Q: The target is translation initiation factor IF-3 from Katanobacteria: MIIHRRYNVNHFIKAPEVRLVGEGRNELISTGKALAEAQALGLDLVEVSSNTNPPVCKLIEYKKFLYQQKQKEQKGKVPSTEQKEFRIRPSIGSGDFQVRINRARQFLLKKNPVKITVQFVGREITHVDIGKQKIVEFTKSLADIGHPEGEPNFEPKNKAIWLIIKPN

The starting minibinder is: WDEIEDIVFELLEVAEDLDKQGKTYEDLSEKEKEEVGRKGKRLLELAGDDIEDIYKGMLLLTEKSSLMMEFVNEVYERYLSQ

A model of the two together, with the target as the first chain:
Amino acid sequence: MIIHRRYNVNHFIKAPEVRLVGEGRNELISTGKALAEAQALGLDLVEVSSNTNPPVCKLIEYKKFLYQQKQKEQKGKVPSTEQKEFRIRPSIGSGDFQVRINRARQFLLKKNPVKITVQFVGREITHVDIGKQKIVEFTKSLADIGHPEGEPNFEPKNKAIWLIIKPN
Amino acid sequence: WDEIEDIVFELLEVAEDLDKQGKTYEDLSEKEKEEVGRKGKRLLELAGDDIEDIYKGMLLLTEKSSLMMEFVNEVYERYLSQ
Repeated sequence: MIIHRRYNVNHFIKAPEVRLVGEGRNELISTGKALAEAQALGLDLVEVSSNTNPPVCKLIEYKKFLYQQKQKEQKGKVPSTEQKEFRIRPSIGSGDFQVRINRARQFLLKKNPVKITVQFVGREITHVDIGKQKIVEFTKSLADIGHPEGEPNFEPKNKAIWLIIKPN
Repeated sequence: WDEIEDIVFELLEVAEDLDKQGKTYEDLSEKEKEEVGRKGKRLLELAGDDIEDIYKGMLLLTEKSSLMMEFVNEVYERYLSQ
């Protein structure tokens, strides 16, 4: 099994020159000189971008660099979220509506966003106010664990309005 | 009500397309204006006394966008009000 190195460090950097960045620096420097500076400081020369020529590198302890990258990935990416859509009509009965609210609560408790969609069919186009009121009631019933993403959106092709509720 | 529903949402699709482009009714081609007019006149013919409730519904659906509401108001003034 070949071990995959996530980032090139020190002598694994094969380019003859690197762009050294960080701590107010942004300069083109020979790889050998950059390596010497890393050794003198007790740090590693880490290739942070291989997409560029010359590669962009940083003087930093490799384990510290990995820790910082792991934190950026967690902040910028939510692990495996699944958005659940709840579709209703303006005329939905109170019992069925409460069932939908209870199910949405379970998704929000698991930190999954939910989408509430009201679809209008036929004469229901004269009852848009009731449909909007259902979205308000849905949001209020879940306000302890979630918050709406802005105002309801209208989608003419689907004959519907919808709102995303994000977990707190 | 099926045909009324279709016409209403077809008109609202036009409103959405204009909103995406930052355009108004006046930016439509003459062919597009003729088609909007045909849909508006047919809607009034089918809806009769319900036209005011349908108009209010269209305003409520488009209230987030001033451009879409402006289009709905233009169609109402030109074709749906007596």

A: The structures and binding outcomes that follow are all computed predictions, not measurements.

Q: How does the binder replacement L80→V affect predicted affinity?

A: It falls sharply. Neither leucine nor valine at this helix 4 position makes steady contact with the target, so contacts don't explain the loss. Valine is less suited to helices and may unsettle the binder's fold.

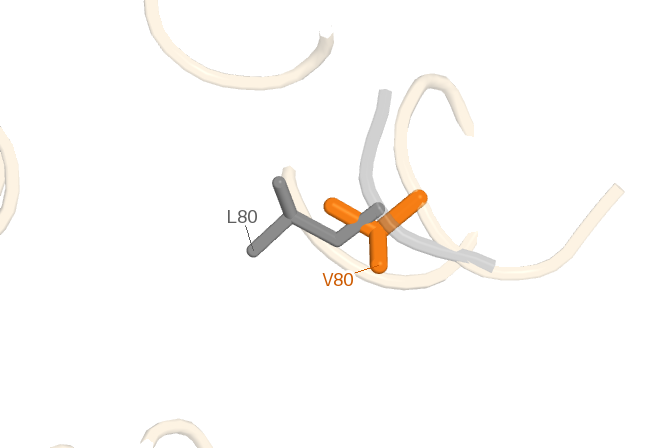
L80→V has no target residue near enough to draw; in the close-ups, old side chains are gray, new ones orange and target residues blue. Throughout, dashed lines are the polar contacts of just the one model drawn; the text follows the consensus of the predictions, so the two can differ.

Q: Does W1→R impair predicted binding?

A: Yes, severely, and the model cannot place this candidate with confidence. In the baseline, the best design so far, W1 lies in the binder's opening loop against target G122, R123, I125 and T126. Arginine probably covers this patch poorly, and it brings a positive charge near target R123.

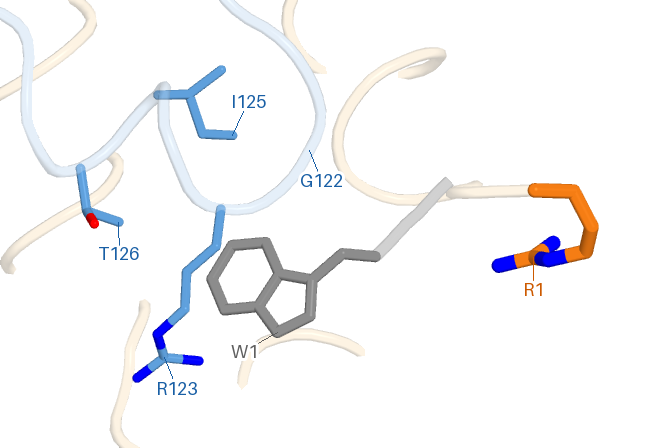
W1→R is shown with target G122, R123, I125 and T126.

Q: In what direction, if any, would L12→F move predicted binding?

A: Far downward, with no reliable bound structure. L12, in binder helix 1, packs against target F154 and P156. Phenylalanine is also hydrophobic, but its larger, rigid ring may not fit where leucine does.

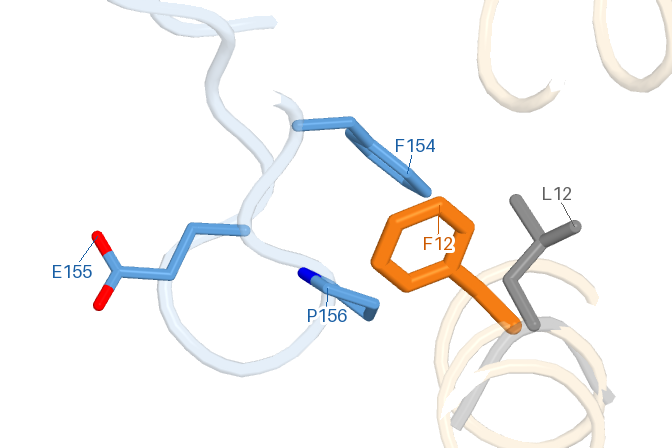
L12→F is shown with target F154, E155 and P156.

Q: True or false: L12→I with D50→E would boost predicted affinity.

A: False; it drops steeply, and the placement becomes uncertain. Isoleucine branches closer to the backbone, which could spoil the fit against target F154 and P156. Glutamate keeps the charge of D50, in binder helix 3, but its extra length could disturb the salt bridge to target R123. Either replacement may be responsible.

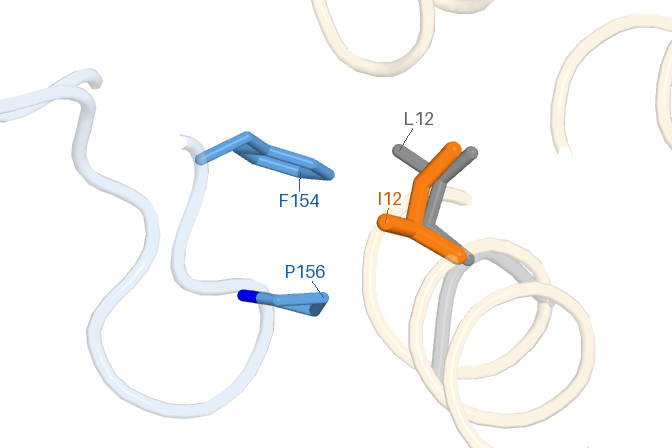
L12→I is shown with target F154 and P156.

Q: Is the target predicted to be bound less tightly after L60→Y and E63→Q?

A: Yes, much less tightly, and no dependable complex emerges. In binder helix 3, L60 rests on target V128 and D129 and makes a backbone hydrogen bond to target K132, with which E63 forms a salt bridge. Tyrosine may crowd the site, while glutamine removes the charge that bridge needs. Their effects can't be separated.

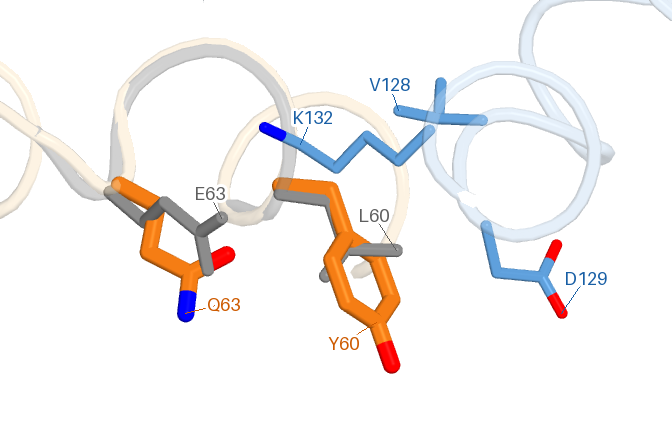
L60→Y and E63→Q are shown with target V128, D129 and K132.

Q: Evaluate the effect of L61→Q on predicted affinity.

A: It decreases greatly, leaving the binding position unresolved. From helix 3, binder L61 nestles against target F120, V128 and F154. These hydrophobic side chains offer an amide no good hydrogen-bond partners, so burying glutamine there is probably costly.

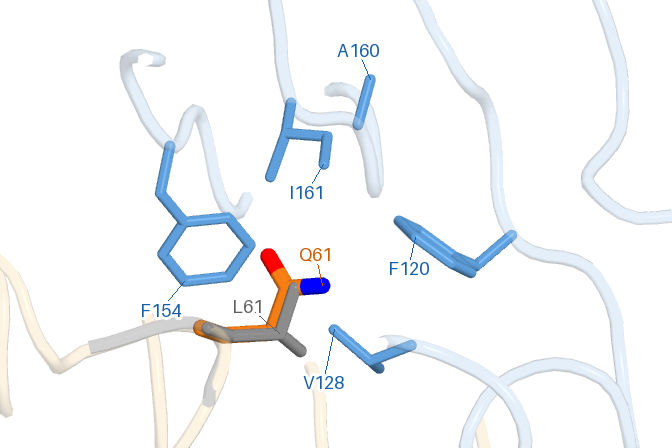
L61→Q is shown with target F120, V128, F154 and I161.

Q: Do E5→D and D50→R together harm modelled binding?

A: Yes, badly; the model finds no convincing arrangement. E5, in binder helix 1, packs on target V121, G122 and K159, hydrogen-bonds to the G122 backbone and forms a salt bridge with K159. Aspartate could alter that geometry, while arginine at binder position 50 could turn attraction to target R123 into repulsion. Neither is tested alone.

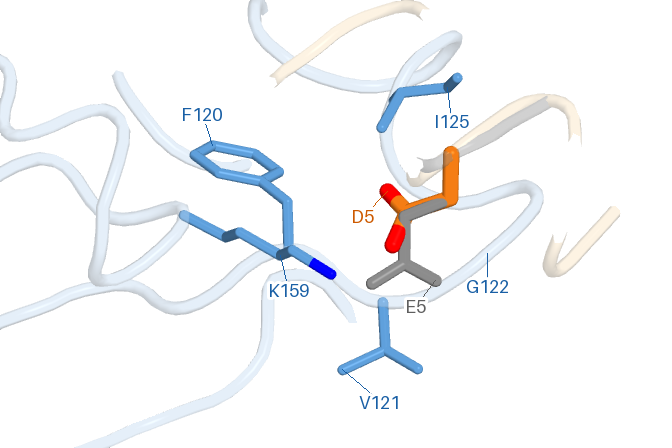
E5→D is shown with target F120, V121, G122 and K159.

Q: Which way, if at all, would L61→K with K64→N shift predicted binding?

A: Steeply downward, with the docking left in doubt. Lysine brings charge to the hydrophobic patch that binder L61 covers, plausibly repeating glutamine's problem. K64, in the binder loop after helix 3, packs on target E151 and hydrogen-bonds to its backbone and to target N153. The shorter asparagine may not reach them, though its share of the loss is unknown.

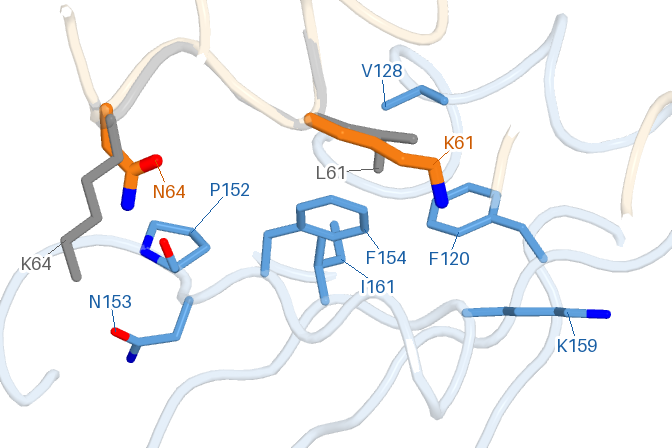
L61→K and K64→N are shown with target F120, V128, N153 and F154.

Q: True or false: F9→K with D50→Y would raise computed affinity.

A: False; it falls a long way, and no trustworthy pose remains. The ring of F9, in binder helix 1, lies against target I125, F154, P156 and K159. Lysine gives up that broad nonpolar face and puts like charges together, while tyrosine cannot keep the salt bridge from binder D50 to target R123. Both could contribute.

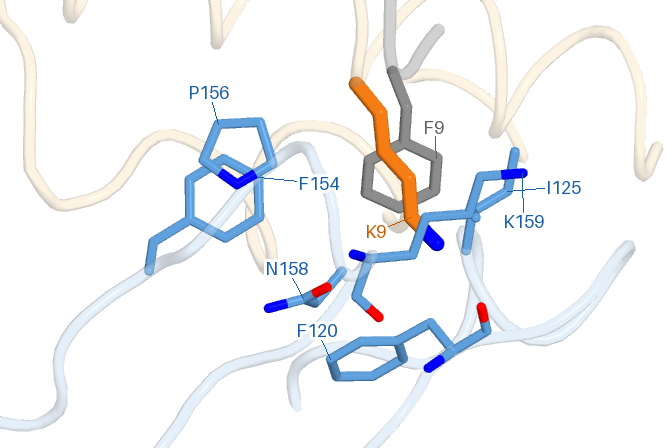
F9→K is shown with target I125, F154, P156 and K159.

Q: Is a looser hold on the target expected after I54→G and L61→E?

A: Yes, far looser, with no clear bound position. Binder I54 only grazes target I125 and T126, but glycine could destabilize helix 3. Glutamate at position 61 faces target F120, V128 and F154. The pairing obscures the cause, although every polar replacement of L61 so far fits a need for a hydrophobic side chain.

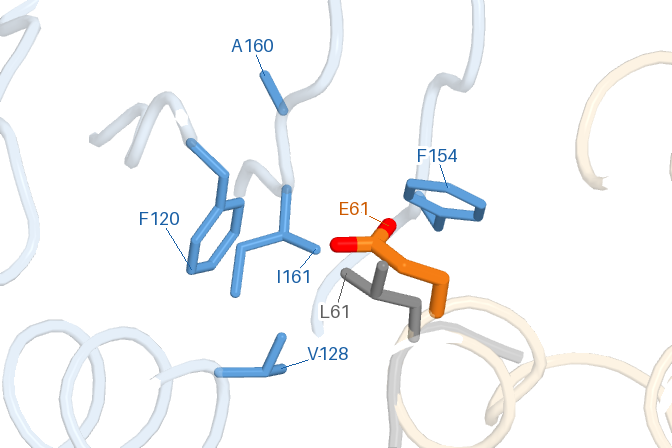
L61→E is shown with target F120, V128, F154 and I161.

Q: What does L12→Y do to predicted affinity?

A: It lowers it sharply, and the complex cannot be modelled reliably. Like phenylalanine, tyrosine presents an aromatic ring to target F154 and P156. Taken with the less conclusive isoleucine candidate, this suggests the site favors leucine's particular shape.

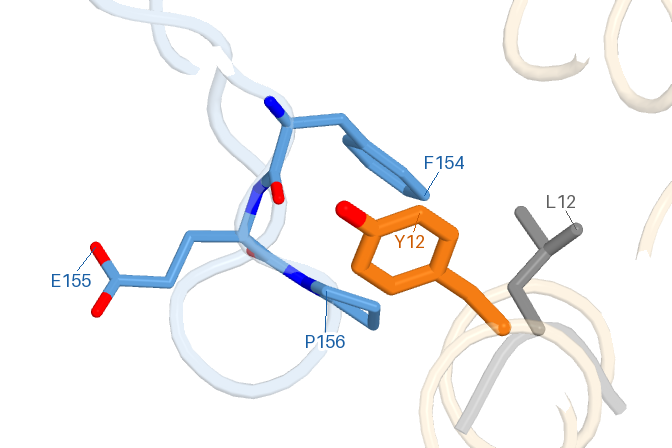
L12→Y is shown with target F154, E155 and P156.

Q: Does D53→Y weaken predicted binding?

A: Yes, greatly, leaving no credible placement. D53, in binder helix 3, sits against target T126. That modest contact doesn't readily explain so large a loss, though there may be too little room for a ring.

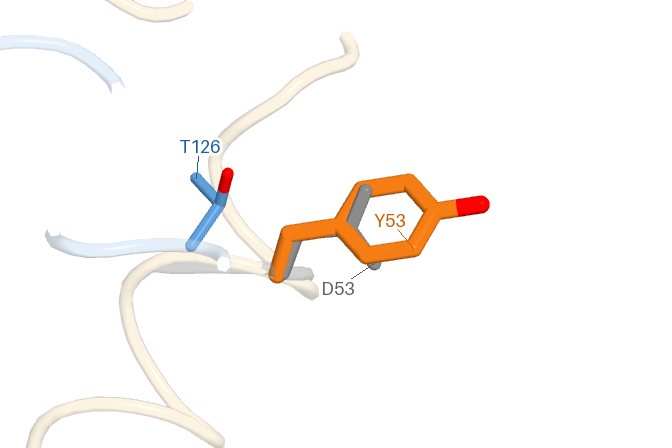
D53→Y is shown with target T126.

Q: In what direction, if any, would W1→F move computed binding?

A: Strongly downward, and the pose becomes uncertain. Phenylalanine stays aromatic but offers less surface to target G122, R123, I125 and T126. Since arginine also fares poorly, the patch seems to favor tryptophan's broad double ring.

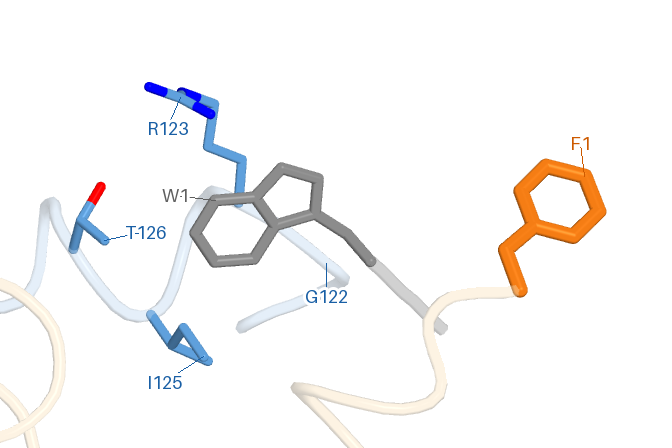
W1→F is shown with target G122, R123, I125 and T126.

Q: True or false: E13→I would boost predicted affinity.

A: True, it goes up, and this candidate becomes the baseline. Position 13, in binder helix 1, packs on target P156 and K157 both before and after. The glutamate makes no salt bridge with that lysine, so isoleucine probably gives up little while better matching the proline ring and the lysine's hydrocarbon stem.

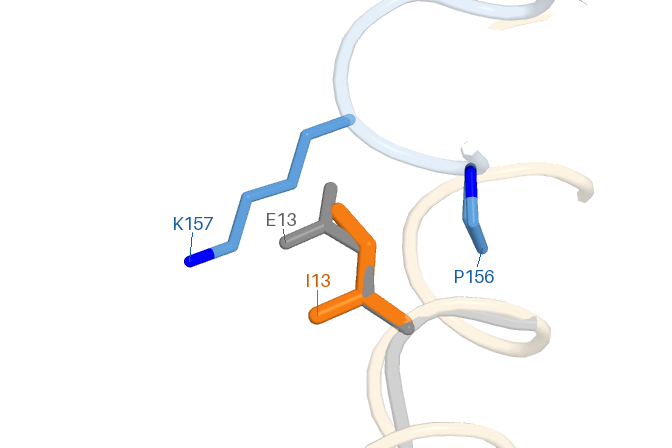
E13→I is shown with target P156 and K157.

Q: Is the target expected to be bound less tightly after I54→A?

A: Yes, far less tightly, and the model cannot settle on a placement. In the new baseline, binder I54 packs on target I125. Alanine suits helices, so lost bulk, against the target or within the binder, is the likelier cause. Glycine removes that bulk too.

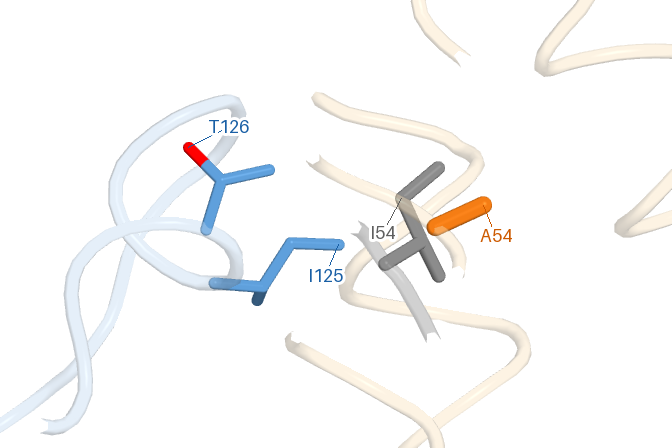
I54→A is shown with target I125 and T126.

Q: Evaluate the effect of E5→N on predicted affinity.

A: It increases, so N5 joins I13 in the baseline. Asparagine keeps the packing on target V121 and G122 and the hydrogen bond to the G122 backbone. It trades the salt bridge with target K159 for a hydrogen bond, and adds another to the backbone of target F120. Its amide can both donate and accept hydrogen bonds, which may suit this exposed backbone better than either glutamate or aspartate, which only accept.

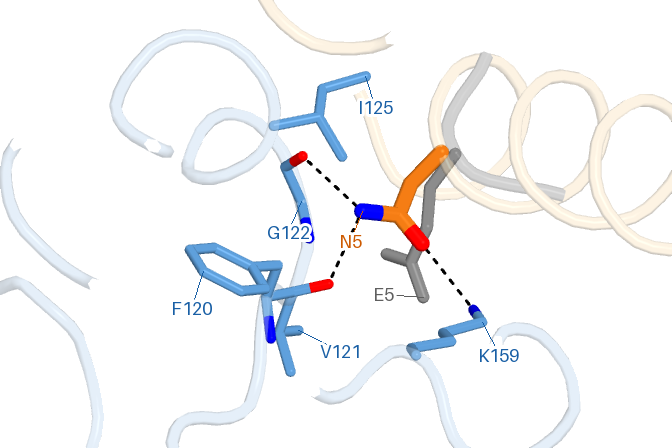
E5→N is shown with target F120, V121, G122 and K159.

Q: Does I4→Q impair modelled binding?

A: Yes, severely. I4, in binder helix 1, only brushes target I125, and glutamine brushes target R123 instead. The larger change is next door: binder W1 loses its packing on target G122, I125 and T126, while binder L61 gains contact with I125. Isoleucine may therefore help hold the tryptophan in place.

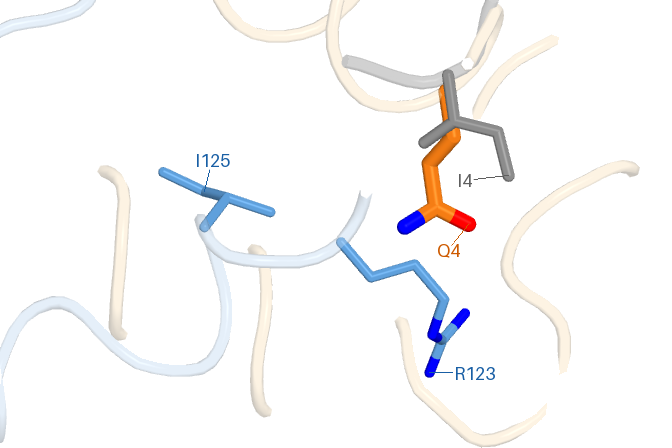
I4→Q is shown with target R123 and I125.

Q: Which way, if at all, would L67→M with Y76→F move predicted binding?

A: Upward, and both enter the baseline. Neither helix 4 position has a steady target contact beforehand. Now binder M67 packs on target L66 and K70, and binder F76 on target M1; binder L12 also picks up packing on target P156. Methionine's flexible reach and the removal of tyrosine's hydroxyl could each favor nonpolar contact, but neither can be credited alone.

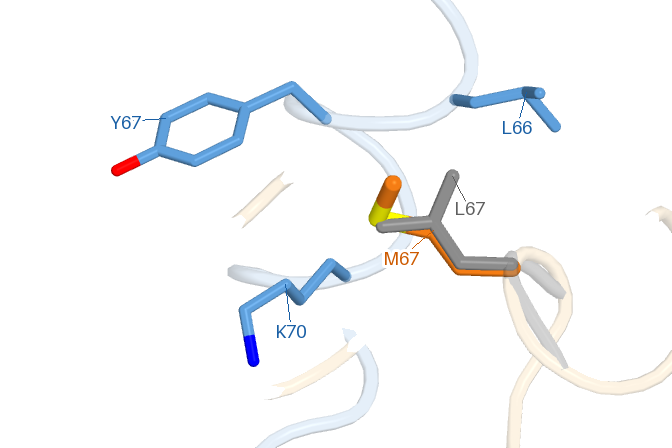
L67→M is shown with target L66, Y67 and K70.

Q: Which design is best overall?

A: The one carrying E5→N, E13→I, L67→M and Y76→F, which has a confidently modelled interface and is predicted to bind far better than the start: WDEINDIVFELLIVAEDLDKQGKTYEDLSEKEKEEVGRKGKRLLELAGDDIEDIYKGMLLLTEKSSMMMEFVNEVFERYLSQ

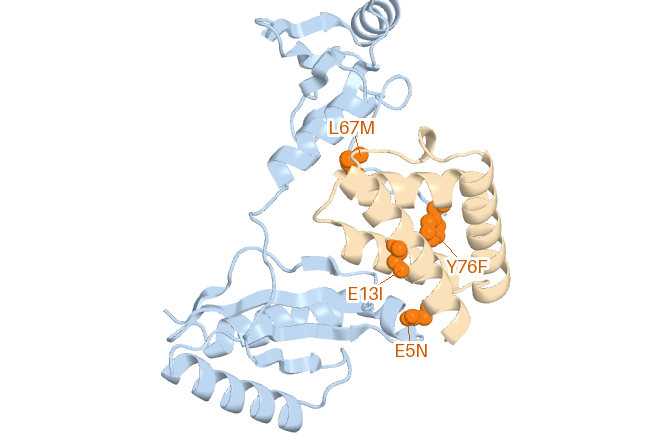
The final complex has the target in pale blue, the binder in pale orange and the changed side chains as orange spheres.

Q: What does this target want from a binder?

A: The predictions favor closely fitted hydrophobic side chains over target F120, I125, V128, F154 and P156. On the binder, that means tryptophan at 1, leucine at 12 and 61, and isoleucine at 13 and 54, with I4 apparently supporting W1. F9 and L60 also cover this surface, though they are only replaced in paired candidates.

Among polar positions, the model favors asparagine at binder position 5, facing the backbone of target F120 and G122. The final design also pairs binder D6, D50, E63 and K64 with target K159, R123, K132 and E151, respectively, though no single replacement isolates these salt bridges.

The modelled interface extends to another surface, where binder M67 meets target L66 and K70, binder Y55 and F76 meet target M1, and binder E70, E74 and E77 pair with target R5. This suggests nonpolar packing bordered by acidic side chains.

The predictions argue against polar or charged residues at binder position 61, aromatic rings at 12 or 53, and smaller side chains at 1 or 54. They also favor keeping I4 and L80, whose replacement is costly despite little or no direct contact with the target.